The target was an anti-sigma factor antagonist from Bacillota.

Target sequence: MNVTERTVGDIAIVAIEGRLDANTSGVLEGTFVQLVEQGRTKFIFNLSKLDYVSSAGLRILLVAAKKMKALKGSLALIEMTDNVREVFDMSGFSAIFSIYATEAEATQALSE

Starting minibinder sequence: SLSHKEIAQIILRKIKKVLIKAENIKNEKEKEATINEWFEVLPMFFDAVPRARADGEVDVGMVRKISELHRQSIIILYN

This is the structural model for those sequences.
Amino acid sequence: MNVTERTVGDIAIVAIEGRLDANTSGVLEGTFVQLVEQGRTKFIFNLSKLDYVSSAGLRILLVAAKKMKALKGSLALIEMTDNVREVFDMSGFSAIFSIYATEAEATQALSE
Amino acid sequence: SLSHKEIAQIILRKIKKVLIKAENIKNEKEKEATINEWFEVLPMFFDAVPRARADGEVDVGMVRKISELHRQSIIILYN
Repeated sequence: MNVTERTVGDIAIVAIEGRLDANTSGVLEGTFVQLVEQGRTKFIFNLSKLDYVSSAGLRILLVAAKKMKALKGSLALIEMTDNVREVFDMSGFSAIFSIYATEAEATQALSE
Repeated sequence: SLSHKEIAQIILRKIKKVLIKAENIKNEKEKEATINEWFEVLPMFFDAVPRARADGEVDVGMVRKISELHRQSIIILYN
């Protein structure tokens, strides 16, 4: 699993590549925690290159969402593949995430 | 060994009891701990659905019900 980060305005855009499961989620969690410690409160997680997600992997996203809620920040998910979206929906996780098709839509939503 | 349908019945019964118990817990950390203890087993159940579906072992109605209760648990944990 590979995680990269870039910034657009005050929004951290985190791209997640490969597999997100219990064995690989530490990479994402570490990057997220570091950015939060730097004072970042607006995040977009780009899932376009996420090939696989397990329900155990999705729990790290719940932790991130709850952290952003506590900080009165924002977290959006973008560009989910159909397979990943099915796991989100079946596991019930879609209920708490702001999900957009494109970075532009998410950037506009979070810029308010 | 237990079938996916048998596991689903056990999970459905237990998650209902967990949610009822959680409704009566006033301490938010204790409520979260109660729900999280149960959440340790759900990933394996949901991850097994595609294989069990291919094998004809899935009760779609039970999976939908478990998904809805899991969604309620996620909302509790999120808030």

None of these binders was made or assayed, and all structures and binding effects are computed predictions.

The change I74H, in helix 3 of the binder, gave a predicted loss of affinity. In the starting design, Ile74 lay against Gly92, Phe93 and Ile96 of the target, whereas the mutant could not be placed on the target with confidence. A flat, polar imidazole was probably a poor substitute for a branched hydrocarbon on this nonpolar patch. The starting design remained the parent, the best design so far and the basis for the next mutant.

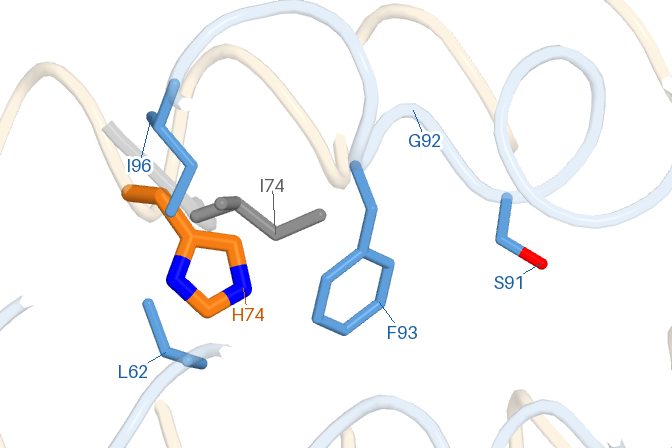
I74H laid onto the parent's pose, with the old side chain in gray, the new one in orange, and target residues including Gly92, Phe93 and Ile96 in blue. Dashes in these pictures mark polar contacts in a single prediction; a bond that most other predictions lack is treated as absent in the text.

With F46Y, in helix 2, predicted affinity increased greatly. Phe46 had rested on the target's Met90 and Ser91. Tyr46 kept Met90, reached Leu58 and Val87, and formed a hydrogen bond to the Val87 backbone. Elsewhere, binder Trp38 gained contact with target Ser91 and Phe93, and binder Phe39 with target Ser55, while helix 3 gave up some packing and the hydrogen bond from its His70 to the Ser91 backbone. The benefit may therefore have come from both the new local contacts and a resettling of the interface. This mutant became the parent.

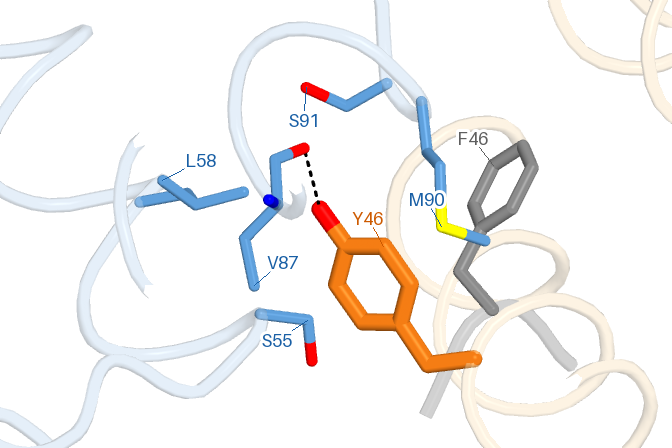
F46Y beside target residues Leu58, Val87, Met90 and Ser91.

The same substitution one position earlier, F45Y, made the modelled interaction much weaker. Either ring lay against the target's Met90, but in the mutant, binder Tyr46 lost target Leu58, binder Val49 lost Met90, and the salt bridge from binder Arg53 to target Glu86 disappeared. Accommodating the hydroxyl appears to have disturbed the fit along this stretch of helix 2, and Phe45 was retained.

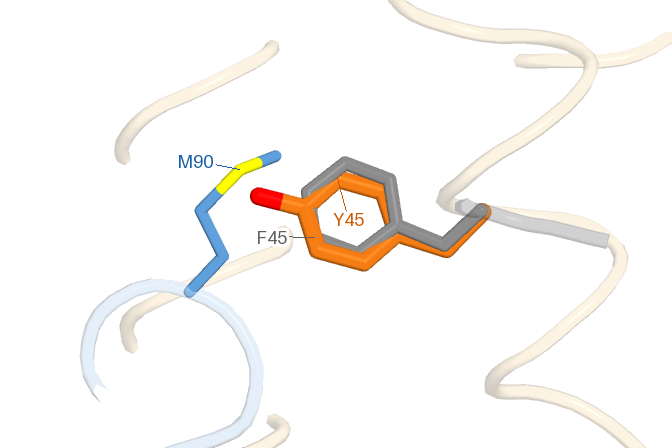
F45Y next to the target's Met90.

W38F left predicted affinity about where it was. Trp38, in helix 2, had spanned the target's Ser91 and Phe93, and the smaller ring kept only Phe93. Binder Glu32 gained a salt bridge to target Arg59 and binder Ile74 reached target Leu62, but binder Lys31 came near the like charge of target Lys66. These effects may have roughly cancelled. The parent kept its tryptophan.

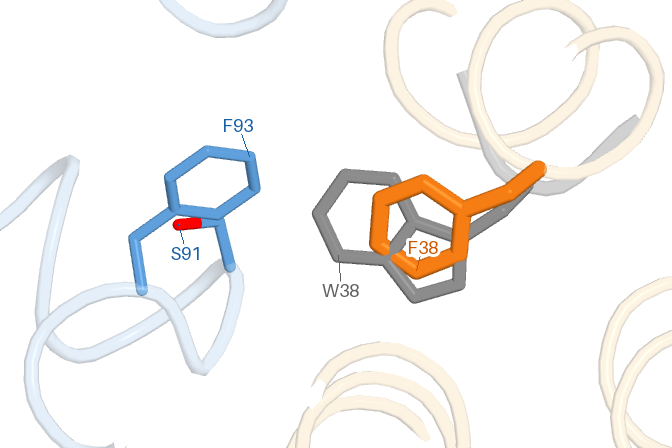
W38F with Ser91 and Phe93 of the target.

A large predicted loss followed from F39R. In the parent, Phe39 projected from helix 2 into a site formed by the target's Ser55, Leu58, Arg59, Leu62 and Phe93. No reliable binding arrangement emerged for the mutant. Arginine would bring a charge into largely nonpolar surroundings, close to the positive Arg59, which probably made it unsuitable. The change was dropped.

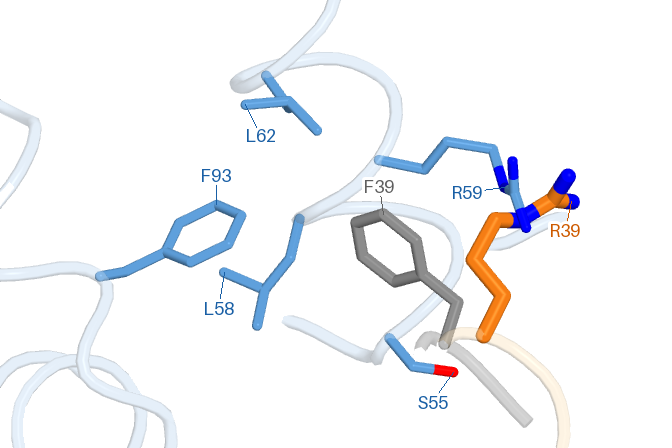
F39R laid onto the parent's pose, among target residues Leu58, Arg59, Leu62 and Phe93.

Predicted affinity decreased sharply with I75W, in helix 3. Ile75 had sat against the target's Ala95, whereas tryptophan, for all its size, only grazed that residue. The rigid indole may have been unable to settle where the compact isoleucine fitted, so that its extra hydrophobic surface went unused. Ile75 stayed.

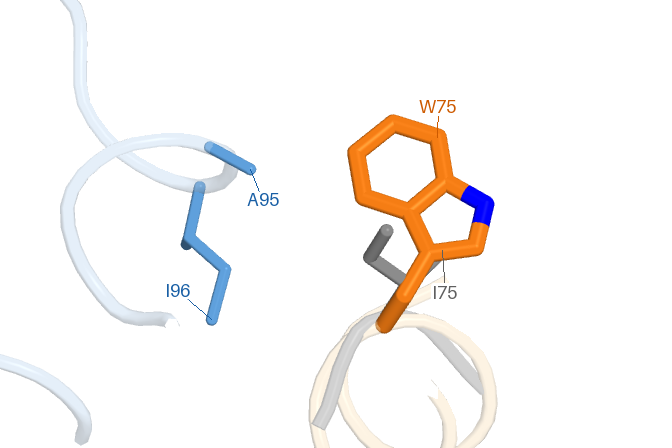
I75W near the target's Ala95 and Ile96.

F39V produced a large predicted loss and was set aside. The contacts of Phe39 with target residues such as Leu58, Leu62 and Phe93 gave way to a complex of uncertain geometry. Since valine is nonpolar, charge could not be the only way to spoil this position. Its short side chain probably could not span the site, and its β-branching is also less favorable in a helix.

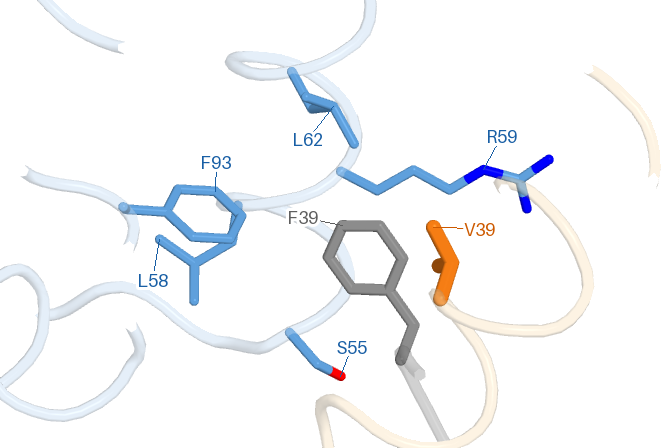
F39V with target residues Ser55, Leu58, Arg59, Leu62 and Phe93.

In the Y78F mutant, the modelled interaction became far weaker. Tyr78, at the end of helix 3, had lain among the target's Leu62, Ala65, Lys66, Lys69 and Ile96. Without the hydroxyl, the binder had no dependable placement. A ring with a polar tip may suit a hydrophobic patch bordered by lysines, although the parent's contacts did not account for so large an effect. Tyrosine was kept.

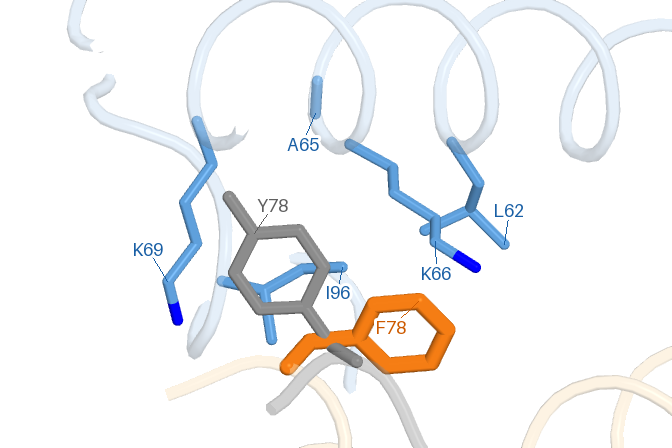
Y78F among the target's Leu62, Ala65, Lys66, Lys69 and Ile96.

N27T brought a predicted gain. The position lay in a binder loop, and neither asparagine nor threonine made a lasting contact with the target, so the contacts offered no explanation. An indirect effect on the loop or the neighboring helices was possible. The change joined F46Y in the new parent.

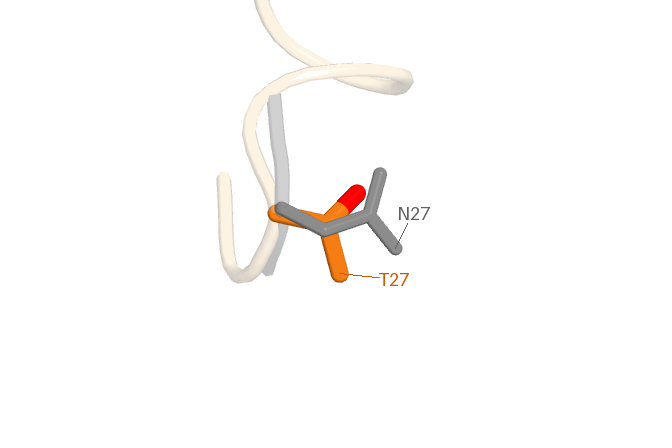
N27T in the binder, with no target residue close enough to be drawn.

On this parent, F39Y decreased predicted affinity greatly. Phe39 had touched the target's Leu58, Arg59, Leu62 and Phe93, but the tyrosine mutant could not be positioned reliably. As the ring was preserved, the likely difficulty was the hydroxyl, which needs both room and a hydrogen-bond partner when buried. Phe39 remained.

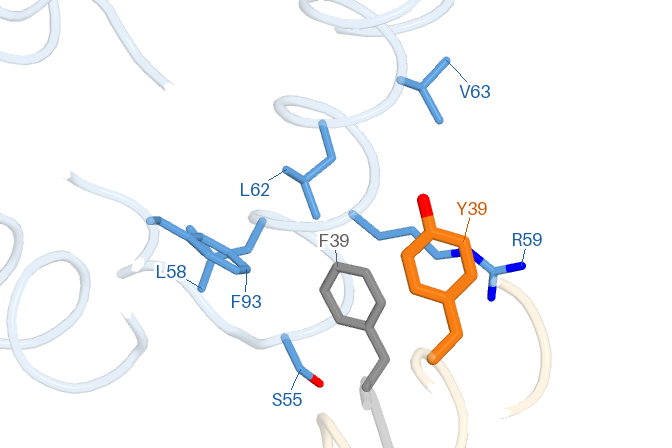
F39Y with target residues Leu58, Arg59, Leu62, Val63 and Phe93.

The modelled interaction got stronger with Y46L. Tyr46 had contacted the target's Ser55, Leu58, Val87 and Met90 and had hydrogen-bonded to the Val87 backbone. Leucine retained only the packing against Val87 and Met90, so the hydrogen bond was dispensable. Both tyrosine and leucine reached Val87, which the original phenylalanine had not, suggesting that fit against this residue mattered more than an aromatic ring. Leucine may have achieved that fit with less bulk and no polar group to bury. Leu46 was carried forward with Thr27.

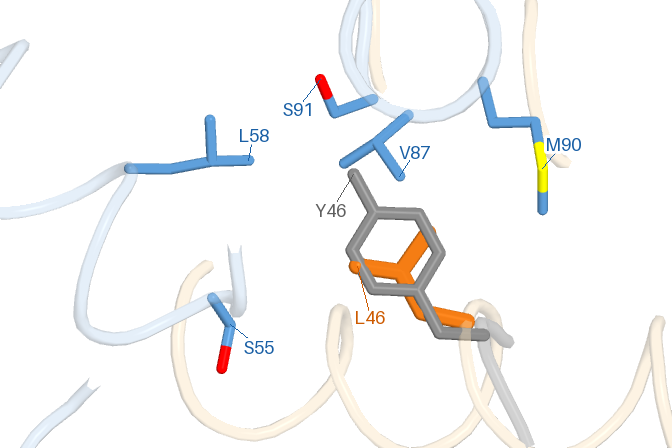
Y46L beside the target's Ser55, Leu58, Val87 and Met90.

F39Y, repeated in the Leu46 parent, gave a predicted loss, though a smaller one than before. This time the complex was defined well enough to compare contacts. Tyr39 kept the target's Arg59 and Leu62 but lost Ser55, Leu58 and Phe93, and binder Ser67 lost its hydrogen bond to the backbone of target Met90. The hydroxyl seemed to prevent the ring from seating fully, and the parent was unchanged.

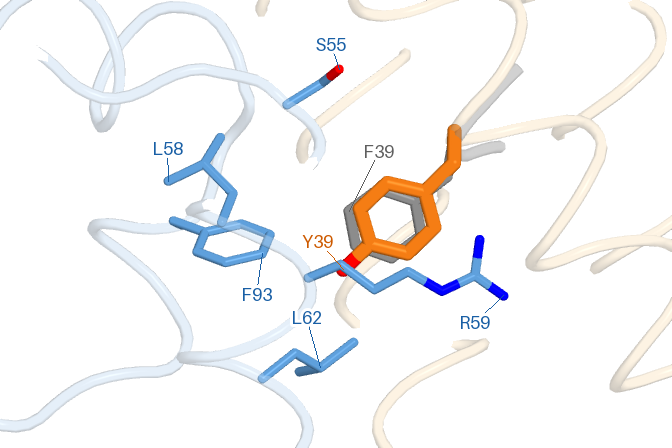
F39Y in the Leu46 parent, with target residues Ser55, Leu58, Arg59, Leu62 and Phe93.

K17G made no appreciable difference to predicted affinity. Neither the lysine nor the glycine at this helix 1 position engaged the target consistently, which probably explained the tolerance. Glycine generally destabilizes helices, so the result need not mean that the change was harmless to the fold. It was not adopted.

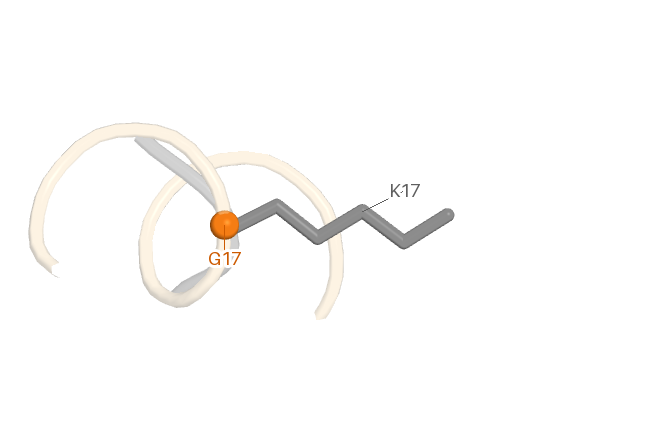
K17G in the binder, with no target residue near enough to appear.

With I35P, the modelled interaction weakened greatly. Ile35, in helix 2, had only brushed the target's Arg59, Leu62 and Lys66, yet the mutant had no well-defined bound position. The cause probably lay in the backbone. Proline lacks the amide hydrogen needed for helical hydrogen bonding, and could have distorted the helix a turn before the binder's Trp38 and Phe39. The parent kept Ile35.

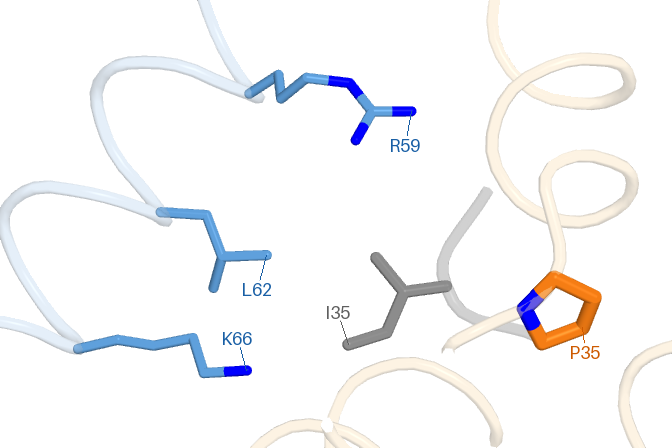
I35P laid onto the parent's pose, near target residues Arg59, Leu62 and Lys66.

Predicted affinity was essentially unchanged by L42F, in helix 2. Leu42 had met the target's Ser55 and Ser91, while phenylalanine exchanged Ser55 for Leu58, Val87 and Met90. Binder Leu77 and Tyr78 gained backbone hydrogen bonds to target Lys66. Against this, binder Lys31 approached that same lysine, and binder Ser67 lost its bond to the Met90 backbone. The broader packing was perhaps offset by these costs, and Leu42 was retained.

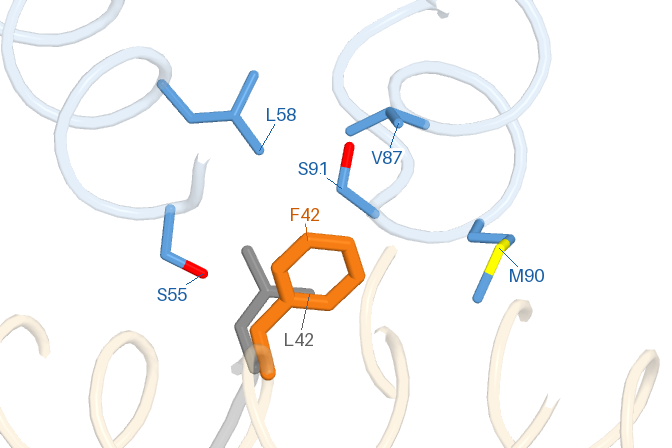
L42F among the target's Ser55, Leu58, Val87, Met90 and Ser91.

R71K gave neither a clear predicted gain nor a clear loss. From helix 3, arginine and lysine both lay along the target's Gly92 and Ala95. Each offers a long aliphatic stem ending in a positive charge, and the site apparently had no particular need for the guanidinium group. Arg71 stayed in place.

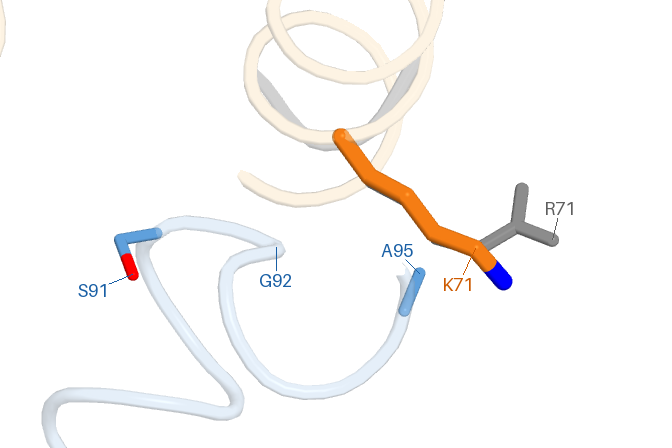
R71K with target residues Ser91, Gly92 and Ala95.

The best design of the series differed from the start by N27T and F46L, and showed a large predicted gain over it, with a confidently modelled interface.

Final sequence: SLSHKEIAQIILRKIKKVLIKAENIKTEKEKEATINEWFEVLPMFLDAVPRARADGEVDVGMVRKISELHRQSIIILYN

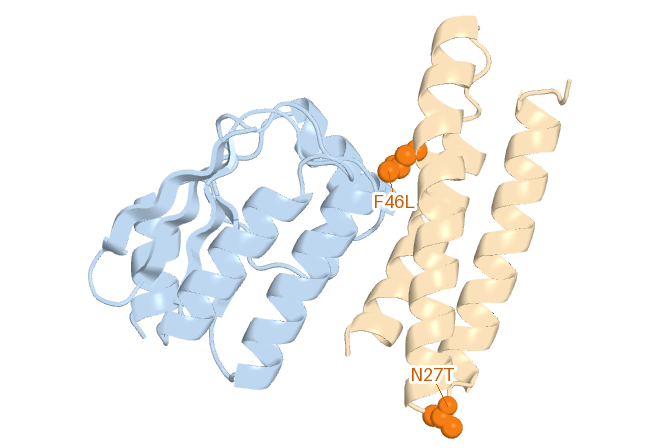
The whole final complex, with the target in pale blue, the binder in pale orange, and the changed side chains Thr27 and Leu46 as orange spheres.

The predictions favored a binder that laid closely fitting, mostly nonpolar side chains from helices 2 and 3 across the target's Leu58, Leu62, Val87, Met90, Phe93 and Ile96. On helix 2, position 39 called for phenylalanine, which outperformed charged, smaller and hydroxylated replacements. Position 45 preferred phenylalanine to tyrosine, and position 46 did best with leucine, followed by tyrosine, both of which reached target Val87. On helix 3, the favored residues were isoleucine at 74 and 75, and tyrosine at 78 beside the target's Lys66 and Lys69. Threonine was preferred at loop position 27, for reasons that remained unclear.

Polar contacts surrounded this core in the model, linking binder Asn36, Arg53, Ser67 and Asn79 to the target's Arg59, Glu86, Met90 backbone and Lys69, respectively, although no mutant tested them directly. Binder positions 38, 42 and 71 accepted conservative changes without predicted benefit. The predictions argued against adding polarity at 39, 45 or 74, shrinking the side chain at 39, adding bulk at 75, removing the hydroxyl at 78, or interrupting helix 2 with proline.